User: The target is cysteine desulfurase: MEFTKTVQISGDKDKYTISPEIKKYALLDLGFEQTNRGNFEYLGSLDTDNPFKPVARLRILINSDLDGFKMETLSGNGLRKINIFNHQRAAEFIQQYHYILDEMVARQIFTK

The starting nanobody binder, numbered sequentially, is: EVQLVESGGGVVQPGGSLRLSCAASGFSIFYVTVSWVRQAPGKGPEWVSSIFSFNGKIMYADSVKGRFTISRDNSKNTLYLQMNSLRPEDTALYYCAKDTGAGGAFRRSSQGTLVTVSS

This is the structural model for those sequences.
């Protein structure tokens, strides 16, 4: 998957675009961690019922130049892509997904 | 640099109380789930309590419900655990753990604070 300015994951009505106002300090504050290659990775839980073994996670990888990203939803161990919009617990995961993305919009990481 | 520093442990008698603190730096505890975890001697880690990021949902292990209270102070970027009605089985090393996103969500990255409950 290539870095792009705009991402829409399968099943989501919303599209997200890297904000021109994006700042490193906001990424770190939100819990992104810088990778060995200088990219910034967010990997958070979409499952608020089980802090030990979440069923679903959200991964966002922003490139080091802060002008492109990748986004995917994953199984709880992070090894497999899953479709949260077609899942037994979709409503719960989608709600948490939108909570996270709405805050990233408010913090000027993305626009939608 | 991500850091978590625990304090407030000690020796108390059964029925006593302690308040633990976990000071976080390098990220905001509002946006990232941080949990209390404990590990008794010779045992594996046991999840105690969490405040989930964004929606603020609070969860407790059944073994501590009604006795322990988790809270946070976002202005100090600090998580707390108020422990009341302590029992000898609460004896453990207590630490806080940031959700790292990887499978195996509770990785200890700090020394923790020791709680000993004995008469």
């Amino acid at each position: 998957m290539e870095f792009t300015k705009t991402v829409q994951i399968s099943g989501d009505k919303d599209k997200y675009t890297i904000s021109p106002e994006i700042k490193k300090y906001a990424l770190l504050d939100l819990g992104f961690e810088q990778t060995n290659r200088g990219n910034f990775e967010y990997l958070g839980s979409l499952d608020t019922d089980n802090p030990f073994k979440p069923v679903a996670r959200l991964r966002i990888l922003i490139n080091s130049d802060l002008d492109g990203f990748k986004m995917e939803t994953l199984s709880g161990n992070g090894l497999r892509k899953i479709n949260i919009f077609n899942h037994q617990r979709a409503a719960e995961f989608i709600q948490q997904y939108h909570y996270i993305l709405d805050e990233m919009v408010a913090r000027q990481i993305f626009t939608k | 640099e991500v850091q978590l520093v625990e304090s407030g442990g000690g020796v108390v008698q059964p029925g006593g109380s302690l308040r633990l603190s976990c000071a976080a730096s390098g990220f905001s505890i509002f946006y990232v789930t941080v949990s209390w975890v404990r590990q008794a001697p010779g045992k594996g880690p046991e999840w105690v309590s969490s405040i989930f990021s964004f929606n603020g949902k609070i969860m407790y292990a059944d073994s501590v419900k009604g006795r322990f209270t988790i809270s946070r102070d976002n202005s100090k970027n600090t998580l707390y655990l108020q422990m009341n009605s302590l029992r000898p089985e609460d004896t453990a090393l207590y630490y806080c753990a940031k959700d790292t996103g990887a499978g195996g969500a509770f990785r200890r990255s700090s020394q923790g604070t020791l709680v000993t409950v004995s008469s």

Expert: All structures and binding changes here are computed predictions, unconfirmed by measurement.

User: Binder Thr100 grazes target Leu43. Does glycine in its place reduce affinity?

Expert: No, predicted affinity increases, making this candidate the current lead. Gly100 forms a backbone hydrogen bond with Leu43, probably because losing the side chain lets the loop approach that strand.

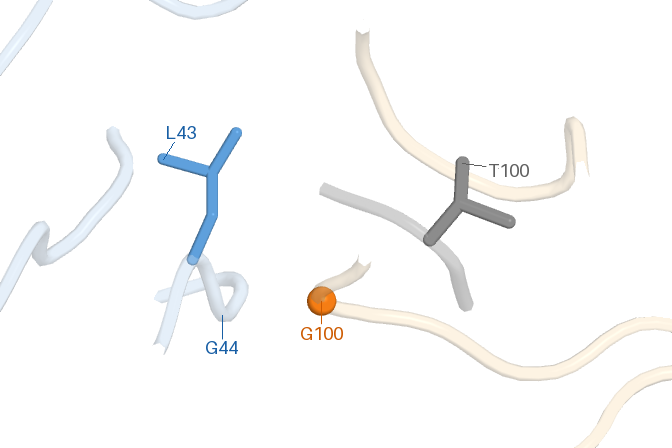
Glycine in place of Thr100, with old in gray, new in orange, and target Leu43 and Gly44 in blue. In every panel, a dashed line is a polar contact in that particular model; the description keeps to bonds found in a majority of the models.

User: Binder Phe52 contacts target Ser45, Asp47, Thr48, Pro51 and Gln96. Does serine in its place strengthen binding?

Expert: No, predicted binding stays about the same, so the lead stands. Serine only brushes Thr48, suggesting the ring's contacts add little.

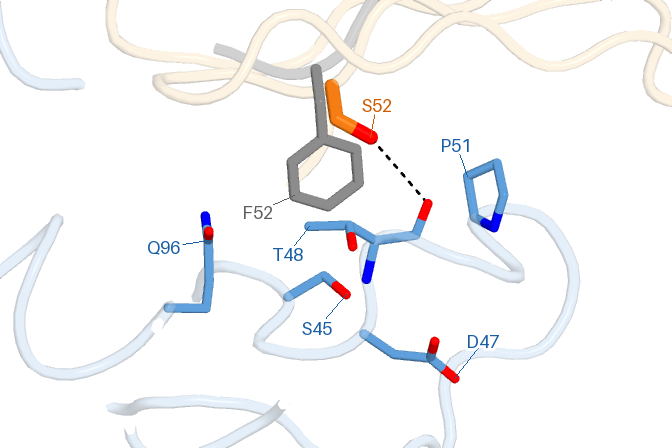
Serine in place of Phe52, near target Thr48 and Pro51.

User: Binder Tyr31 packs against target Asp29 and Leu30 and hydrogen-bonds to Glu103 and Arg107. Binder Val32 meets target Leu30, while Asn55 grazes target Gln96 and Tyr99. How do aspartate, leucine and isoleucine in their respective places compare with the lead?

Expert: They fall far short in prediction, with no reliable pose. Aspartate may repel Asp29 and Glu103, but no substitution is isolated.

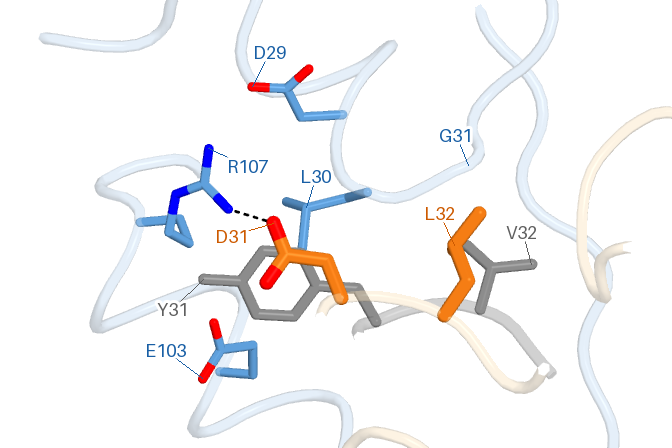
Aspartate and leucine in place of Tyr31 and Val32, near target Leu30 and Glu103.

User: Binder Ser50 contacts target Pro51, Met59 contacts target Asp49 and Pro51, and Ala105 skims target Arg57. Label methionine, lysine and glutamine in their respective places as gain, loss or neutral.

Expert: Neutral in prediction, and not kept. Met50 additionally reaches target Phe52, but Gly100 loses its backbone bond, so the effects may cancel.

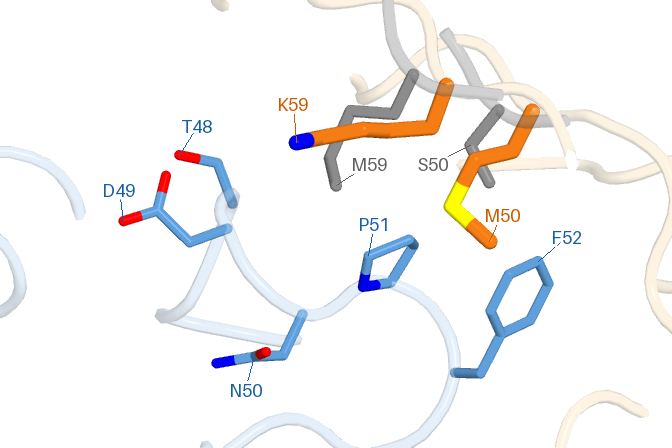
Methionine and lysine in place of Ser50 and Met59, near target Asp49, Pro51 and Phe52.

User: Quick question: does valine in place of Gly100, which bonds to target Leu43, improve binding?

Expert: No, it is predicted to bind worse. Valine loses that bond and only grazes target Glu33, probably holding the backbones apart.

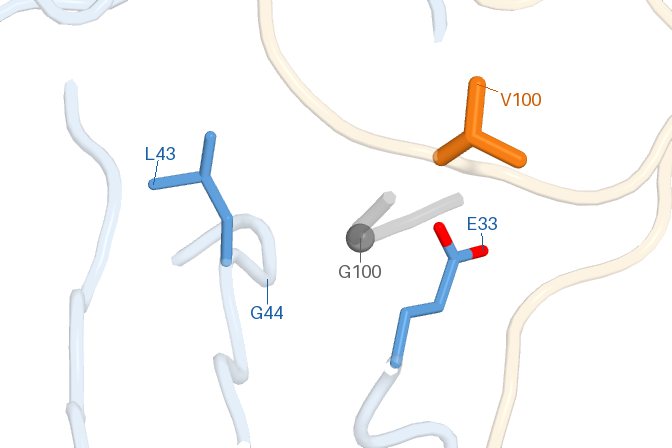
Valine in place of Gly100, near target Glu33 and Leu43.

User: Binder Ser28 shares a backbone hydrogen bond with target Asp29. Does asparagine in its place reduce affinity?

Expert: No, predicted affinity seems steady, and serine stays. Asparagine adds packing against Asp29 and keeps the bond, which presumably needs no particular side chain.

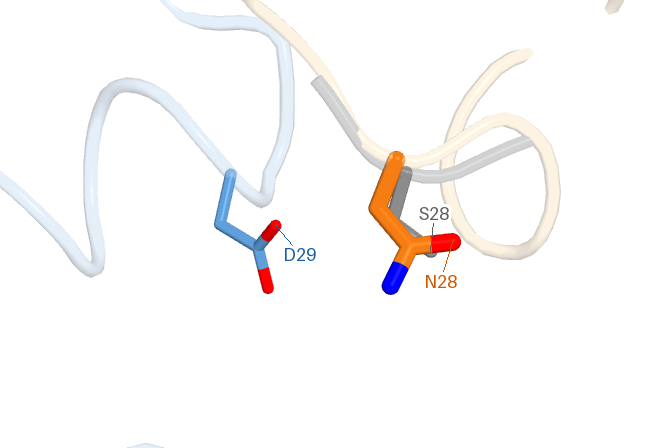
Asparagine in place of Ser28, beside target Asp29.

User: Does tyrosine in place of Gly100, the backbone partner of target Leu43, strengthen binding?

Expert: No, modelled binding weakens. Tyrosine rests against target Glu33 but loses the Leu43 bond, again suggesting little room for a side chain.

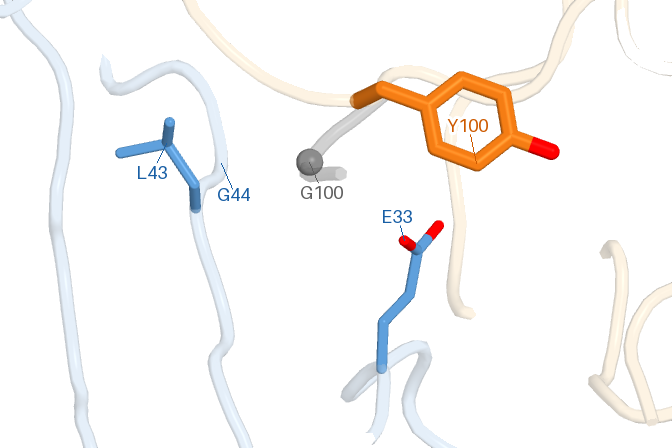
Tyrosine in place of Gly100, near target Glu33 and Leu43.

User: Binder Tyr31 bonds to target Glu103 and Arg107, binder Phe52 lies against the target's Asp47–Pro51 loop, and Asn55 brushes target Tyr99. How do phenylalanine, methionine and serine in their respective places compare with the lead?

Expert: This candidate is predicted to outperform it and becomes the current lead. Phe31 keeps the packing without the hydrogen bonds, Met52 contacts target Thr48, Pro51 and Gln96, and Ser55 settles against Tyr99. The fit may be closer, though credit cannot be divided.

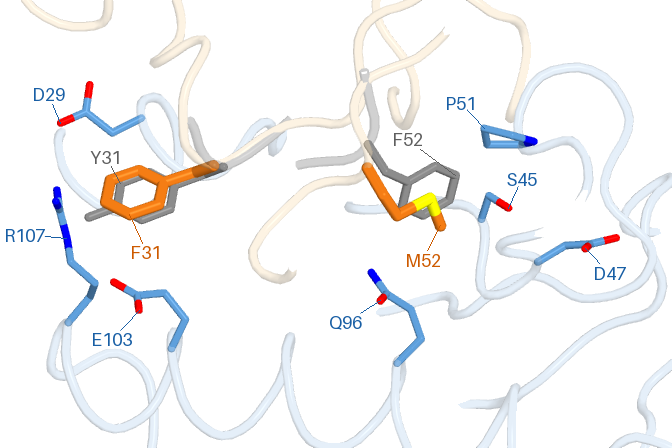
Phenylalanine and methionine in place of Tyr31 and Phe52, near target Pro51 and Glu103.

User: Binder Ile29 has no stable contact, Met52 meets target Thr48, Pro51 and Gln96, and Ala102 skims target Glu33, Thr35 and Glu41. Label phenylalanine at both 29 and 52, plus proline at 102, as gain, loss or neutral.

Expert: A large predicted loss, with no dependable pose. Earlier leads tolerate phenylalanine at 52, so the other substitutions may distort their loops.

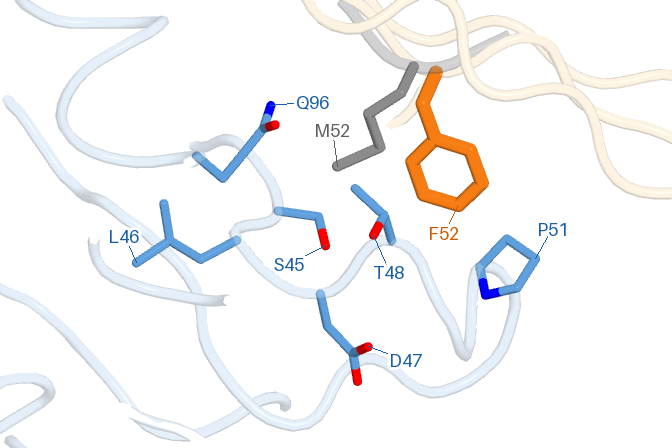
Phenylalanine in place of Met52, near target Thr48, Pro51 and Gln96.

User: Does methionine in place of Val34, which has no lasting target contact, improve binding?

Expert: Yes, predicted binding goes up, and this becomes the current lead. Methionine makes no lasting contact either, so contacts don't explain the gain.

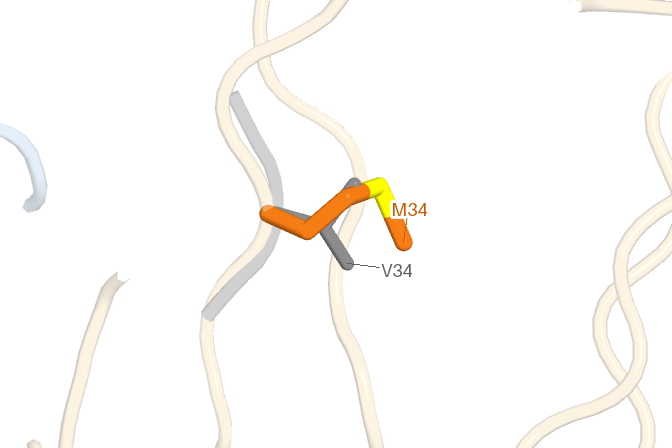
Methionine in place of Val34, with no target residue nearby.

User: Binder Lys57 rests against target Thr48. Does asparagine in its place reduce affinity?

Expert: Yes, computed affinity decreases. Asparagine loses the contact, probably being too short, and carries no charge to complement nearby target Asp49.

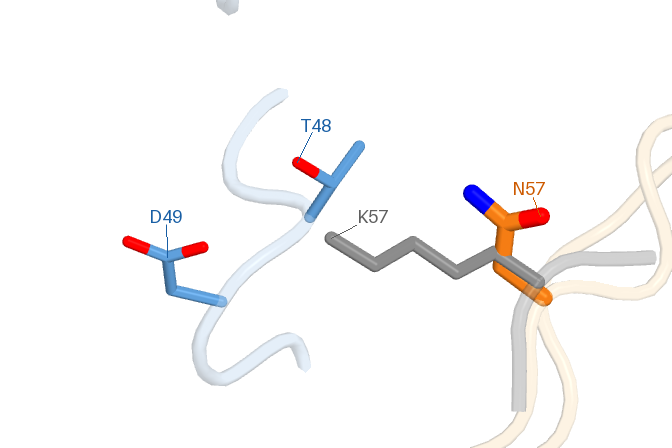
Asparagine in place of Lys57, near target Thr48 and Asp49.

User: Binder Phe31 contacts target Asp29, Leu30, Glu103 and Arg107, Ser35 grazes target Phe52, and Gly100 bonds to target Leu43. Do leucine, aspartate and threonine in their respective places strengthen binding?

Expert: No, predicted binding gets much weaker. Leucine and aspartate keep the same partners, while threonine loses the backbone bond. That loss and a charge beside a nonpolar ring may both contribute.

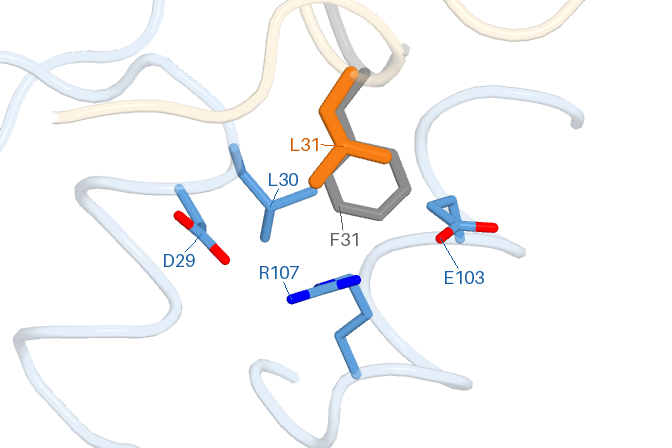
Leucine in place of Phe31, near target Leu30 and Glu103.

User: Binder Lys98 hydrogen-bonds to the target's Gly31 backbone and forms a salt bridge with its Glu33. How does arginine in its place compare with the lead?

Expert: It falls short in predicted affinity. Arginine keeps the salt bridge but loses Gly31, suggesting lysine's compact tip better serves both partners.

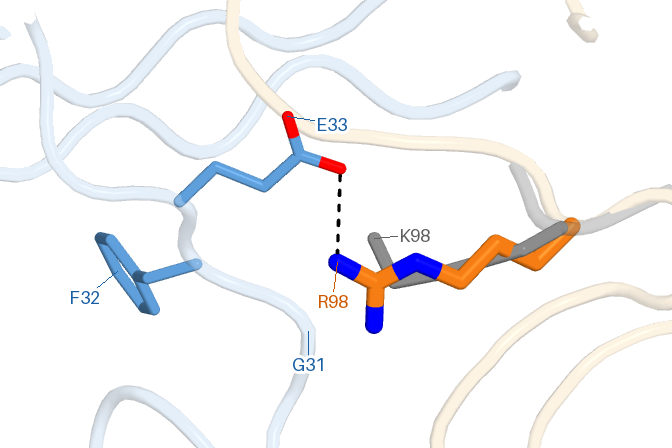
Arginine in place of Lys98, near target Gly31 and Glu33.

User: Binder Phe31 sits against target Asp29, Leu30, Glu103 and Arg107. Label lysine in its place as gain, loss or neutral.

Expert: A large predicted loss. Lysine pairs with Glu103 but brings positive charge near Arg107. Repulsion and lost ring packing probably outweigh the salt bridge.

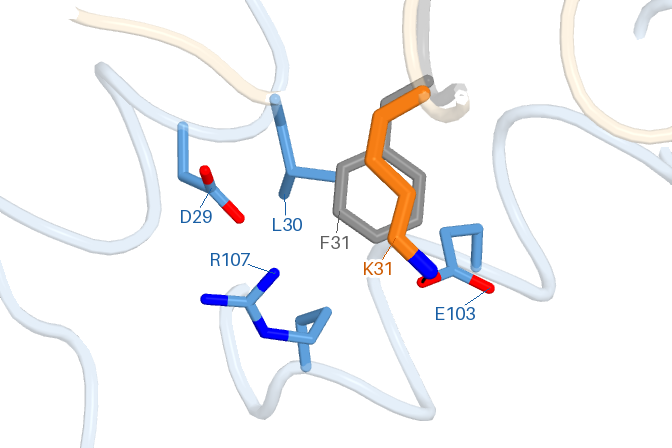
Lysine in place of Phe31, near target Glu103 and Arg107.

User: Binder Phe27 brushes target Leu28, Asp29 and Gly31. Binder Asp99 bonds to the target's Ser45 backbone and pairs with its Arg57, while Phe106 contacts target Pro51 and Phe52. Do histidine, threonine and tyrosine in their respective places improve binding?

Expert: No, predicted binding is far worse, with no trustworthy pose. Removing the charge facing Arg57 is a plausible cause, but it isn't tested alone.

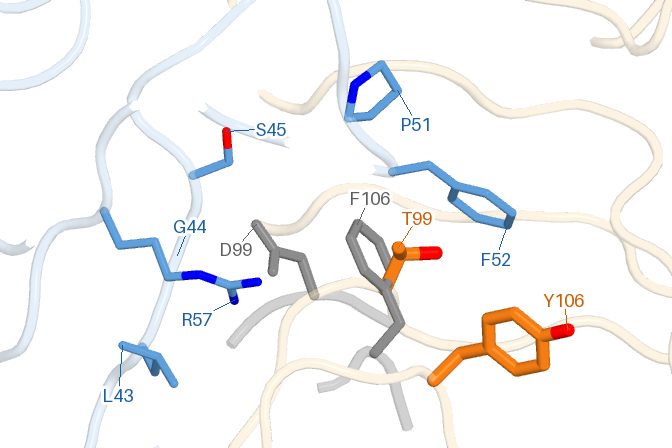
Threonine and tyrosine in place of Asp99 and Phe106, near target Arg57 and Phe52.

User: Binder Ser35 lightly touches target Phe52. Does lysine in its place reduce affinity?

Expert: Yes, predicted affinity drops sharply. Lysine reaches that ring, but binder Thr33, Val37 and Trp47 each lose a contact with the same loop. A long, charged side chain probably disrupts this largely nonpolar patch.

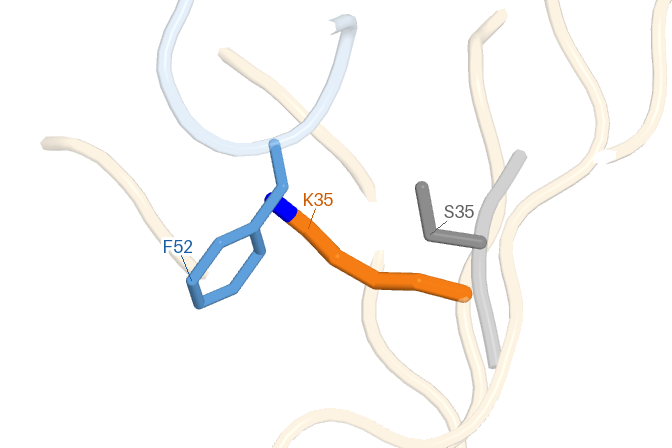
Lysine in place of Ser35, beside target Phe52.

User: Binder Thr33 contacts target Pro51, Ser53 hydrogen-bonds to target Gln96, and Phe106 covers target Pro51 and Phe52. Do leucine, glutamine and threonine in their respective places strengthen binding?

Expert: No, modelled binding weakens. Leucine retains Pro51, but glutamine loses the hydrogen bond and threonine loses the ring's packing. Either could matter.

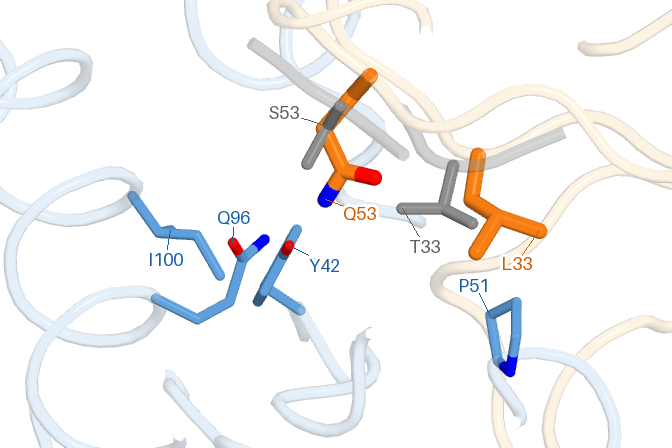
Leucine and glutamine in place of Thr33 and Ser53, near target Pro51 and Gln96.

User: Binder Phe27 only skims target Leu28, Asp29 and Gly31. How does methionine in its place compare with the lead?

Expert: It falls far short in prediction. Methionine still grazes Leu28 and Asp29, but binder Phe31 and Lys98 lose packing against target Arg107 and Gly31, respectively. The ring may brace its neighbours.

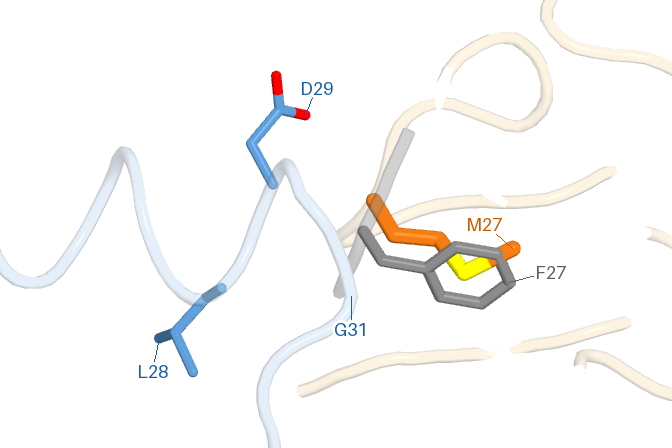
Methionine in place of Phe27, near target Leu28, Asp29 and Gly31.

User: Quick question: does alanine in place of Gly103, which brushes target Glu41 and Leu43, improve binding?

Expert: No, it is expected to bind worse. Alanine grazes only Glu41, and its methyl group may restrict the loop's shape.

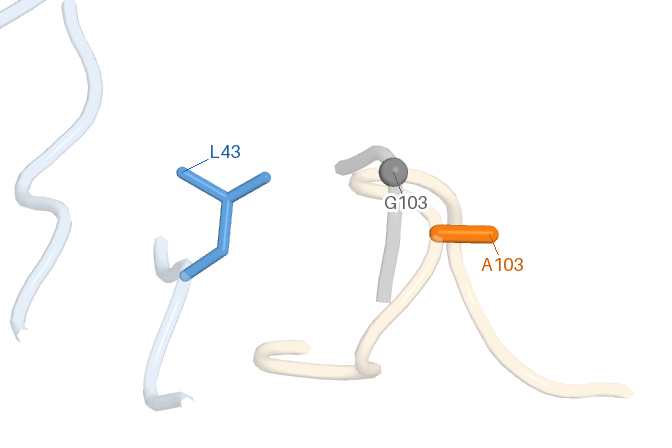
Alanine in place of Gly103, near target Leu43.

User: Which candidate is best overall, and what does this target want?

Expert: The best carries Phe31, Met34, Met52, Ser55 and Gly100. It is predicted to bind far better than the start, with moderate confidence in its interface: EVQLVESGGGVVQPGGSLRLSCAASGFSIFFVTMSWVRQAPGKGPEWVSSIMSFSGKIMYADSVKGRFTISRDNSKNTLYLQMNSLRPEDTALYYCAKDGGAGGAFRRSSQGTLVTVSS

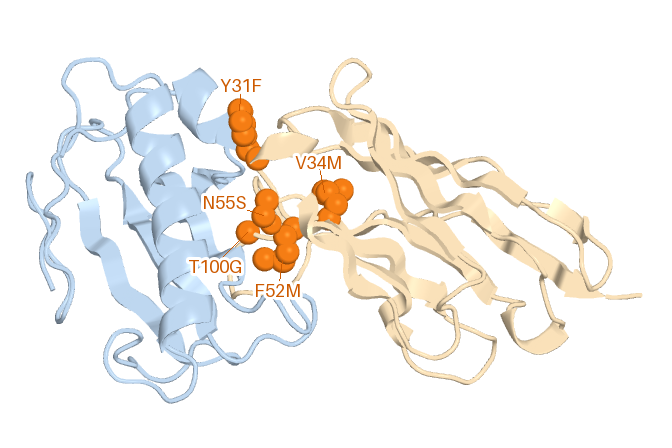
The final complex, with target pale blue, binder pale orange and substituted side chains as orange spheres.

The predictions favor glycine at binder position 100, for backbone pairing with target Leu43, and an aromatic ring at 31, against the target helices bearing Leu30 and Glu103. Binder Lys98 and Asp99 supply charges matching target Glu33 and Arg57, while binder Val37, Trp47 and Phe106 give nonpolar cover around target Pro51 and Phe52. They also favor the reach of binder Lys57, along with Phe27, Met34 and Gly103 despite those three making little direct contact. They disfavor side chains at 100, lysine at 31 or 35, and arginine at 98.